# Reading a Mixed Surface: An Antibody Fv on Aspartate 1-Decarboxylase

The target is aspartate 1-decarboxylase, a bacterial enzyme that makes β-alanine from aspartate. The binder is an antibody Fv with a heavy chain (HC) and a light chain (LC), each numbered sequentially.

Target, aspartate 1-decarboxylase: MLISVLKSKISYATITQKELFYIGSITIDEAIMERAQLTINEQVQIVNLNNGERLETYVIPGKRNSNIIALNGPAARKGEIGDQLFILSYALIDPTQEKLDPVLVDLKLND

Starting antibody Fv: VH: EVQLVQSGAEVKKPGESLNISCKASGYTFTFLFIAWVRQLPGKGLEWMGIILVEDSATRYSPSFQGQVTISADKSISTAYLQWRSLKASDSAVYYCARNIDMDELFGLWGRGTLVTVSS VL: QSVLTQPPSVSGAPGQRVTISCAGSSSNDGYYVDVYWYQQLPGTAPKLLIYGNNLRPSGVPDRFSGSKSGTSASLAITGLQAEDEADYYCQSFLLGKNSAYVFGTGTKVTVL

Folding the sequences together gives this model.
């Protein structure tokens, strides 16, 4: 039996940009993606702490070390610049054969 | 049957106004973007701007900000490109392009509208 | 300022492989994301060949392929055919303070 478990979580990501006129996605600083072990086009769930919105989209890389977090396309309707997000990735595992310890990245602690 | 139908060729004089149109027909959806692209004679493609037809939100290329107005009428799925005062340097083919879905952003193109501005 | 540079022309014999490069010219303006490719046959509107760096729309032959590495992208045409003689443009979205779509300078492909 496969179950969905938390693979990685980025906490307190601040929206820095909204790009309505681009592909429905979230742009994340490439260095932050690497810390969170997110790959290009990986599906993530986004939870907006400021307005309670939740959505699913996929990740594309942004300029390394820029701290960019951009909501693109339909996602741009789900937040404002300055809002804080949790960004969650999940994996399917067989709990009888494998164990997955989630990767946790807390941007409030790292600035 | 999905297509973009652009208005016909225009012959104008400097200083005249112009409004050209791009109508999306067939399949449409809530996040319909229509972009305008200029091609000067013998030159490459230049993105001018883009509009979300549903609510008329727009973004202009910095090179075209203040030079043209992009607008839309969502009731007929039509975008417009407008000049208040044409210049001879505006002579070009103007294409519109639309998204097919959220991945194929300039997935369908109109045939182009030839605009000739001469004195 | 923001320019995606392509070679002005490339050529090949029928059946050969040609590649067209597409390179960003400025890192201070922002970050180029996914790359798109368009074919423009003489006297016609552009047609989408590649989206999302390497994906093909329905109806585009698999002899057209795209790739992206860093700020550089490439379109490859294998099994070159006479009808491939056209202008080819890359395009990307420059994500930054003044986000914009940017077309490449264009490449004429000649079939010998």
């Amino acid at each position: 039996m496969l179950i969905s478990v938390l693979k990685s979580k980025i906490s307190y990501a601040t929206i820095t940009q909204k790009e309505l006129f681009y592909i429905g996605s979230i742009t994340i600083d490439e260095a932050i993606m690497e810390r969170a072990q997110l790959t290009i086009n990986e599906q993530v769930q986004i939870v907006n702490l400021n307005n309670g919105e939740r959505l699913e989209t996929y990740v594309i890389p942004g300029k390394r070390n820029s701290n960019i977090i951009a909501l693109n396309g339909p996602a741009a309707r789900k937040g404002e610049i300055g809002d804080q997000l949790f960004i969650l990735s999940y994996a399917l595992i067989d709990p009888t054969q494998e164990k997955l310890d989630p990767v946790l990245v807390d941007l409030k602690l790292n600035d | 049957e999905v297509q973009l139908v652009q208005s016909g060729a225009e012959v104008k004089k400097p200083g005249e106004s112009l409004n050209i149109s791009c109508k999306a027909s067939g399949y449409t959806f809530t996040f319909l973007f229509i972009a305008w692209v200029r091609q000067l004679p013998g030159k490459g493609l230049e993105w001018m701007g883009i509009i979300l037809v549903e609510d008329s939100a727009t973004r202009y290329s910095p090179s075209f900000q203040g030079q043209v107005t992009i607008s839309a009428d969502k009731s007929i799925s039509t975008a417009y490109l407008q000049w208040r005062s044409l210049k001879a340097s505006d002579s070009a083919v103007y294409y519109c392009a639309r998204n097919i879905d959220m991945d194929e952003l300039f997935g369908l193109w109109g045939r182009g509208t030839l605009v000739t501005v001469s004195s | 300022q923001s320019v995606l540079t392509q070679p002005p022309s490339v050529s090949g014999a029928p059946g050969q492989r040609v590649t067209i490069s597409c390179a960003g010219s400025s890192s201070n303006d922002g970050y180029y994301v996914d790359v798109y490719w368009y074919q423009q046959l003489p006297g016609t509107a552009p047609k989408l060949l590649i989206y999302g760096n390497n994906l093909r729309p329905s109806g585009v032959p698999d002899r057209f392929s795209g790739s992206k590495s860093g700020t550089s992208a490439s379109l490859a045409i294998t099994g070159l055919q006479a009808e491939d003689e056209a202008d080819y443009y890359c395009q990307s979205f420059l994500l930054g303070k003044n986000s914009a779509y940017v077309f490449g300078t264009g490449t004429k492909v000649t079939v010998l």

## The site

The antibody sits on a short stretch of target strand, Q17 to E19, and on the loop that follows it, L20 to I23. Around these lie T27, I60 to K63, I68, A70 and N72, with P74 and R77 on a nearby helix. The surface is mixed: L20, F21, Y22 and I23 offer nonpolar and aromatic faces, while E19, K63 and R77 carry charge.

In the starting model, HC covers L20, F21 and P74 with F31, F33, I50, L52 and M102. It also forms two salt bridges, D55 with target R77 and R59 with target E19. LC covers Y22 with V33, F93 and Y101, and reaches Q17 and E19 through L95, G96 and S99.

All structures and binding effects here come from computer models that judge the interface, not from laboratory measurement. Whether any of these antibodies really binds is unknown. Each design below starts from the best design so far.

## Heavy-chain loops over the L20–I23 loop and R77

The first design carries HC I51→R/HC L105→A. I51, in CDR-H2, only grazes target F21, while L105, in CDR-H3, lies against Y22 and I23. The pair is a poorer predicted binder than the starting design, which remains the best design so far. The model places neither new side chain reliably. Alanine is much smaller than leucine and probably covers less of Y22 and I23, but the two swaps cannot be separated.

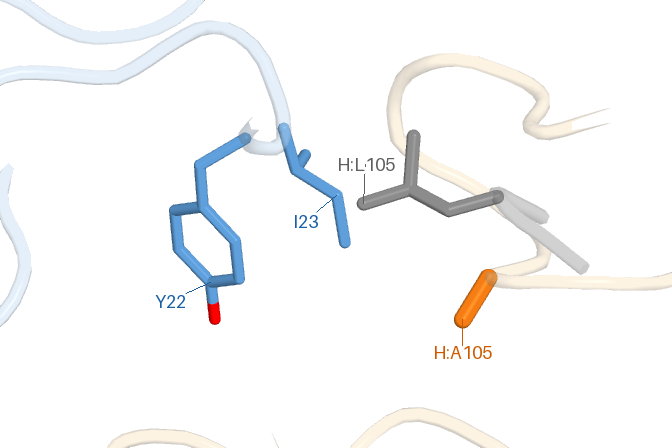
HC L105→A beside target Y22 and I23, with the old side chain gray, the new one orange and the target blue. These views use one predicted model apiece and draw its polar contacts as dashes; only those that persist from model to model count as bonds in the text.

Next come two CDR-H2 swaps, HC L52→M/HC R59→Y. L52 rests on target L20; R59 pairs with E19 and also lies along F21. Together they are predicted to impair binding, and neither is kept. The new side chains have no dependable position in the model. Tyrosine has no positive charge to offer E19, which may contribute, though L52→M could matter too.

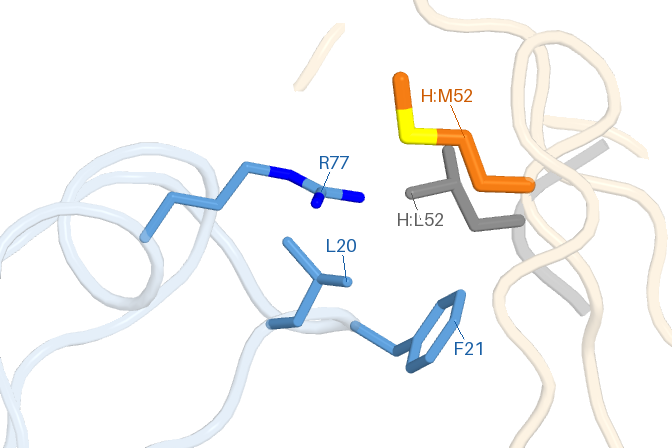
HC L52→M near target L20, F21 and R77.

The next design combines HC D55→G/LC S27→R. D55 forms the salt bridge with target R77, and S27, in CDR-L1, just brushes K63. This design is predicted to be damaging, so the starting antibody still leads. Again the new residues are not placed with confidence. Glycine has no side chain to pair with R77, and arginine near K63 brings like charges together; either could be the cause.

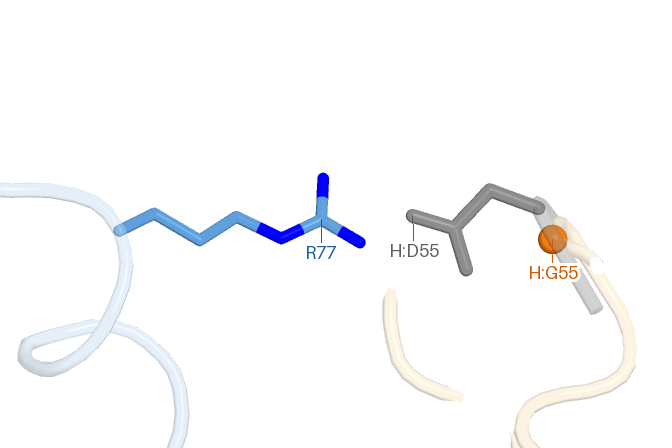
HC D55→G opposite target R77.

## The light-chain pocket

Two LC residues change together here: LC Y31→F/LC L95→F. Y31, in CDR-L1, touches target G62 and K63. L95, in CDR-L3, sits among Q17, E19, T27 and I68. The result is a better predicted binder, and both swaps are carried forward. F31 now reaches T27 and I68 as well as G62 and K63, while F95 keeps E19 and shifts to Y22 and N72. The likely gain is broader aromatic and nonpolar cover, though the credit cannot be divided between the two.

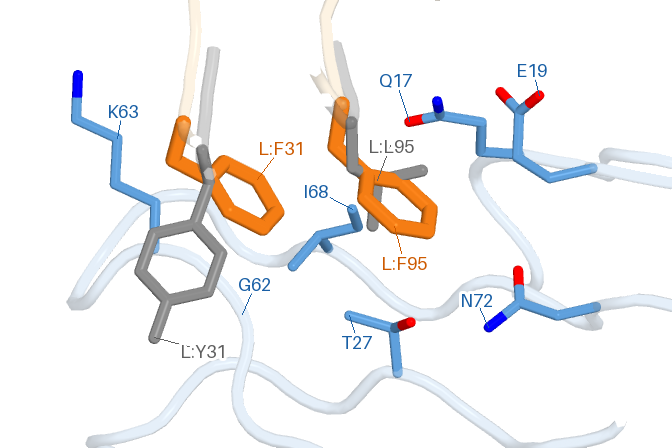
LC Y31→F and LC L95→F among target Q17, E19, T27, G62, K63, I68 and N72.

## Aromatic residues and the P74 edge

HC F31→M/LC F93→N alters an aromatic residue on each chain. F31, in CDR-H1, covers target L20, G73 and P74; F93, in CDR-L3, covers E19 and Y22. The pair is predicted to be strongly harmful, and the best design so far stands. The model gives no trustworthy position for either replacement. Both swaps remove an aromatic ring, and asparagine is also polar, so lost cover is a reasonable but unproven explanation.

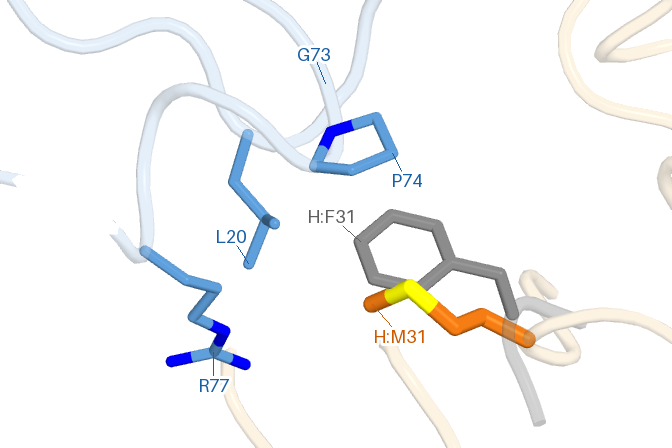
HC F31→M near target L20, G73, P74 and R77.

A single swap follows, HC F33→Y, in CDR-H1. F33 lies against target F21. The swap is predicted to be harmless: binding comes out about the same, and F33 is retained. Y33 still covers F21, and its side chain adds a hydrogen bond to the backbone of L20. Elsewhere, HC F31 loses L20 and HC L52 loses F21, which may offset the new bond.

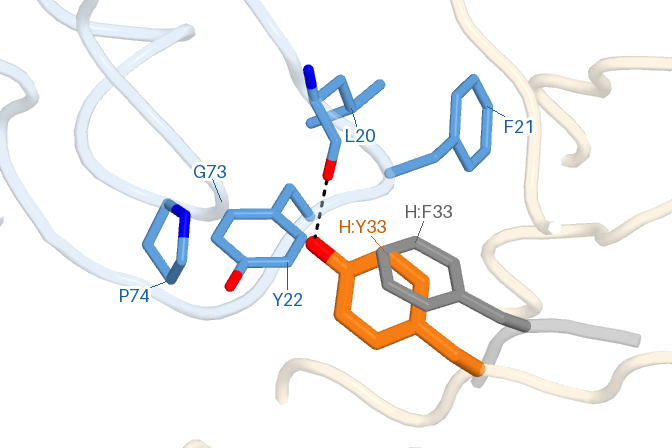
HC F33→Y near target L20, F21, Y22, G73 and P74.

HC D55→W/HC M102→Y returns to the residue facing R77 and adds one from CDR-H3. D55 holds its salt bridge with target R77, and M102 makes only light contact with residues from Y22 to G24 and with G73 and P74. Compared with the best design so far, this is a poorer predicted binder, and it is set aside. W55 lies on L20 and R77, and Y102 on P74, but HC F31 loses L20. Tryptophan brings size without the negative charge that pairs with R77, a plausible cost, although M102→Y may share in it.

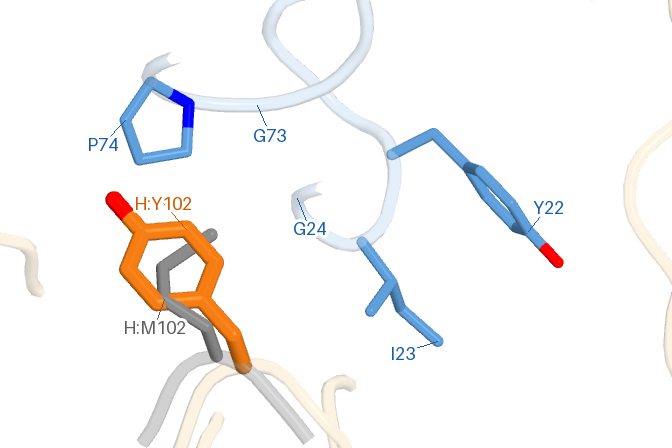
HC M102→Y near target Y22, I23, G24, G73 and P74.

## The Q17 contact and the Y22 face

LC G96→S is a small change in CDR-L3. The backbone of G96 makes a hydrogen bond to target Q17. Serine here is predicted to be advantageous, and the swap joins the best design so far. S96 keeps the same backbone bond, and its side chain gains no listed contact with the target. The contacts therefore don't explain the improvement.

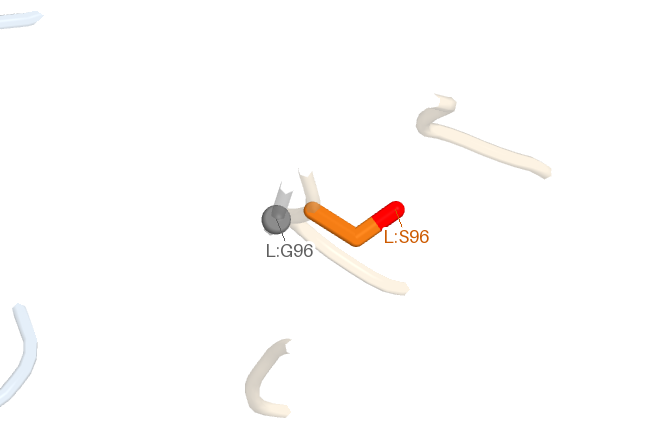
LC G96→S, with no target residue close enough to be drawn.

HC L105→D/LC D34→L changes both chains near Y22. L105 lies against target Y22 and I23, and D34, in CDR-L1, only skims Y22. The combination is predicted to impair binding and is not kept. D105 has no steady target contact, while L34 settles on I40 and I60. HC F33 gains L20, HC N99 gains a hydrogen bond to the backbone of F21, and LC Y101 gains Y22; HC L52 loses F21 and HC M102 loses P74. With gains and losses so mixed, the contacts give no clear reason.

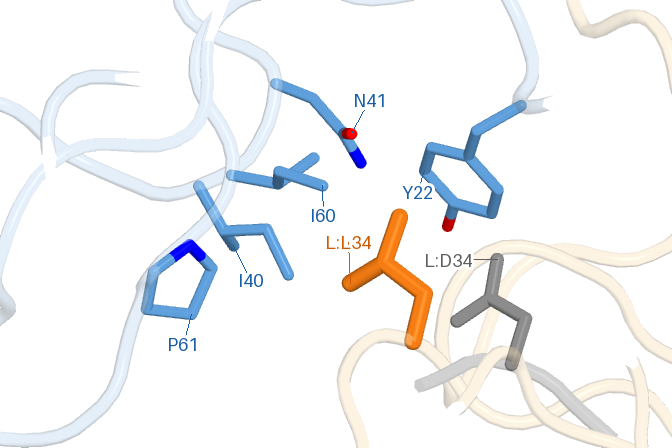
LC D34→L near target Y22, I40, N41, I60 and P61.

HC L105→D is then tried alone, again replacing a leucine that covers target Y22 and I23. It is predicted to be tolerated, with no real change in binding, and L105 stays. D105 again lacks a steady contact, but LC D34 now makes a hydrogen bond to Y22 and lies against it. That may compensate for what L105 gives up, along with the contacts lost by HC F31 to P74 and HC L52 to F21. Set beside the previous pair, this result points to D34→L, or its combination with L105→D, as the harmful part.

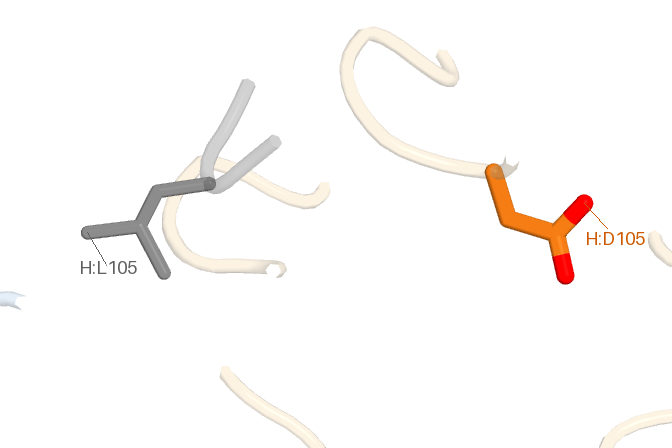
HC L105→D, with the old binder laid onto the new pose and no target residue close enough to be drawn.

## P74, R77 and the E19 side

HC M102→E/LC F95→L pairs a CDR-H3 swap with a return to leucine in CDR-L3. M102 rests on target P74; F95 covers E19, Y22 and N72. The design is a poorer predicted binder, and both original residues remain. E102 merely skims I23, G24 and P74, while L95 meets E19, T27 and I68 but gives up Y22 and N72. A charged group suits nonpolar P74 less well than methionine does, though the loss of F95 could matter as much.

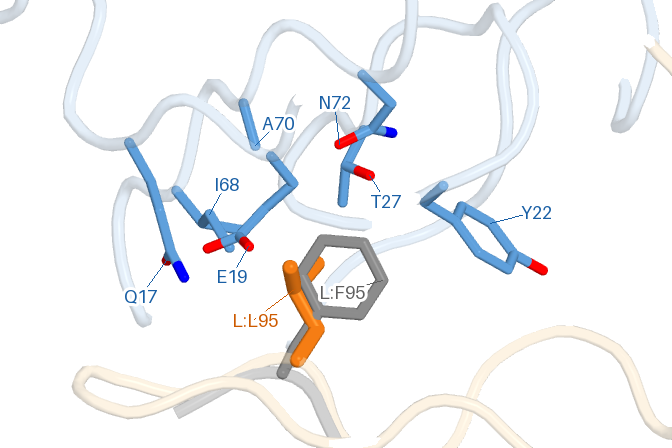
LC F95→L among target Q17, E19, Y22, T27, I68, A70 and N72.

HC D55→H tests the R77 partner by itself. D55 forms a salt bridge with target R77. Histidine is predicted to be damaging, and D55 is kept. H55 still lies against R77, and HC L52 gains L20, yet the salt bridge is gone. Histidine is mostly neutral at ordinary pH, so it probably cannot replace the negative charge of aspartate.

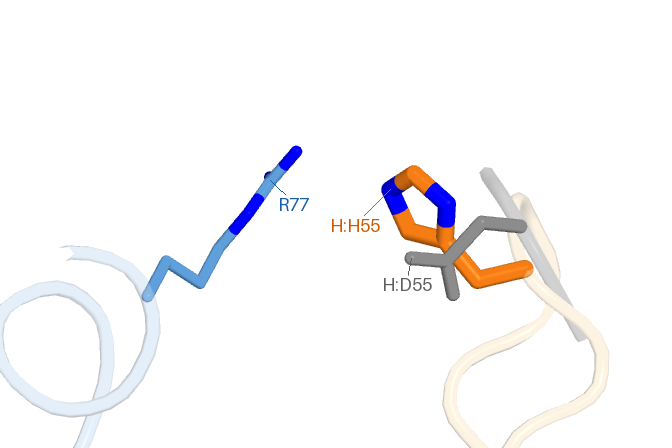
HC D55→H opposite target R77.

LC F93→L is another single swap. F93 covers target E19 and Y22. With leucine there, the antibody is a poorer predicted binder, so F93 remains. L93 keeps Y22 but loses E19. New contacts from HC F31 to G73, HC L52 to L20 and LC F95 to Q17 do not make up the difference. The likely reason is that leucine is smaller than phenylalanine and has no aromatic ring.

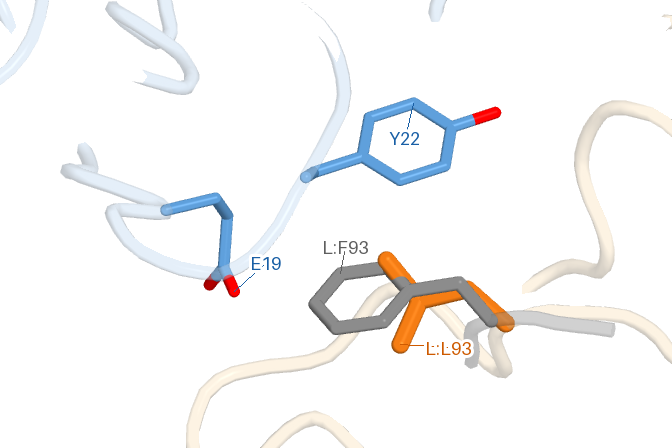
LC F93→L near target E19 and Y22.

## Where both chains meet F21 and Y22

HC A57→D/HC L105→F alters CDR-H2 and CDR-H3. A57 grazes target L20 and F21; L105 lies on Y22 and I23. Together the swaps are predicted to be harmful, and neither is adopted. D57 sits against L20, F105 covers F21 and Y22 but not I23, and HC F31 loses P74. An acidic group beside nonpolar L20 is a poor match and may contribute, but L105→F is not cleared.

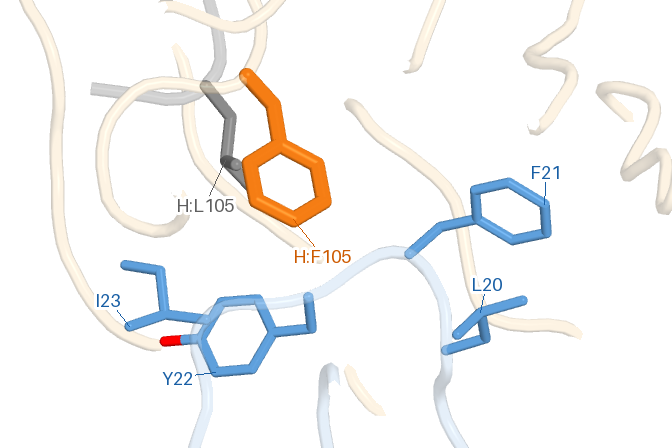
HC L105→F near target L20, F21, Y22 and I23.

LC V33→R/LC D34→W puts two large residues side by side in CDR-L1. V33 covers target Y22, and D34 skims it. This is a far poorer predicted binder than the best design so far, which is unchanged. R33 moves onto I60 and W34 onto I23, while HC L105 loses both Y22 and I23 and HC F31 loses P74. The added bulk probably disturbs the fit around Y22, though the two swaps cannot be told apart.

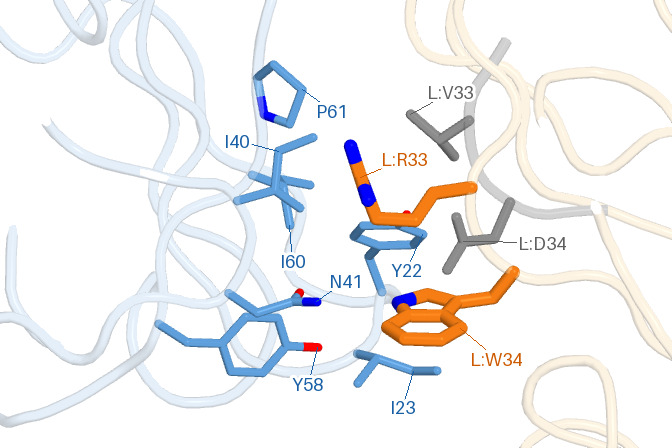
LC V33→R and LC D34→W near target Y22, I23, I40, N41, Y58, I60 and P61.

HC T58→K/LC Y101→W joins a CDR-H2 swap to one in CDR-L3. T58 only brushes target F21, while the side chain of Y101 makes a hydrogen bond to the backbone of F21. The pair is predicted to improve binding, and both swaps are carried forward. K58 still just brushes F21. W101 keeps the hydrogen bond and also covers Y22, although HC L52 loses F21. Tryptophan's larger aromatic surface is a plausible source of the gain, but K58 was not tested apart from it.

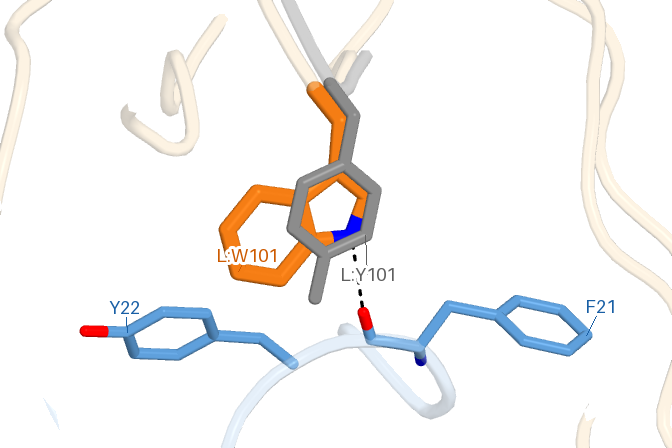
LC Y101→W near target F21 and Y22.

## The finished antibody

This last design is the best overall, and a far better predicted binder than the start. It carries HC T58→K and LC Y31→F, L95→F, G96→S and Y101→W. The model is moderately confident in its interface.

Final antibody Fv: VH: EVQLVQSGAEVKKPGESLNISCKASGYTFTFLFIAWVRQLPGKGLEWMGIILVEDSAKRYSPSFQGQVTISADKSISTAYLQWRSLKASDSAVYYCARNIDMDELFGLWGRGTLVTVSS VL: QSVLTQPPSVSGAPGQRVTISCAGSSSNDGFYVDVYWYQQLPGTAPKLLIYGNNLRPSGVPDRFSGSKSGTSASLAITGLQAEDEADYYCQSFLFSKNSAWVFGTGTKVTVL

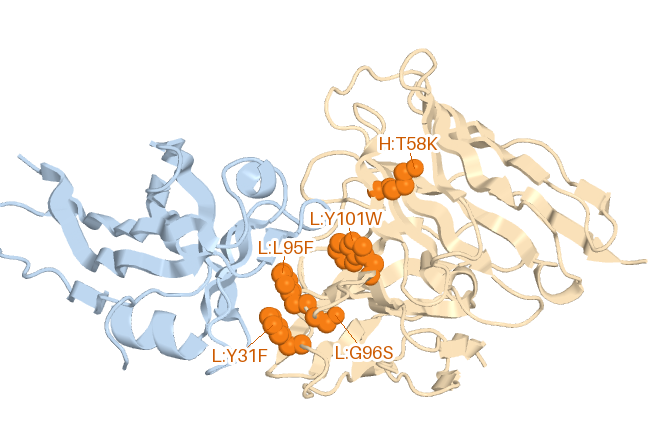
The whole final complex, with the target pale blue, the binder pale orange and the changed side chains as orange spheres.

## What this target wants from a binder

The predictions favor a negative charge opposite target R77. HC D55 gives the clearest lesson: histidine alone is poorer, and glycine and tryptophan also appear in poorer designs, each with a second swap. HC R59 probably deserves similar care as the partner of E19, but its only replacement came with another change.

Around Y22, the predictions favor broad aromatic cover from LC. F93 should stay large and aromatic, since leucine alone is poorer. W101, F95 and F31 all belong to improved designs, though their separate shares are unknown. LC D34 is best left alone: leucine and tryptophan both appear in poorer designs, and bulk there is suspect.

On the HC side, an aromatic residue at position 33 suits F21, with phenylalanine and tyrosine about equal. F31 and M102 are sensible to keep near P74, on less certain evidence. Position 105 is more forgiving, since aspartate alone changes little despite losing its contact.

At LC 96, serine is favored for reasons the contacts don't show, and the backbone bond to Q17 remains. Above all, the predictions advise against giving up the charge facing R77, shrinking F93 or crowding CDR-L1 beside Y22.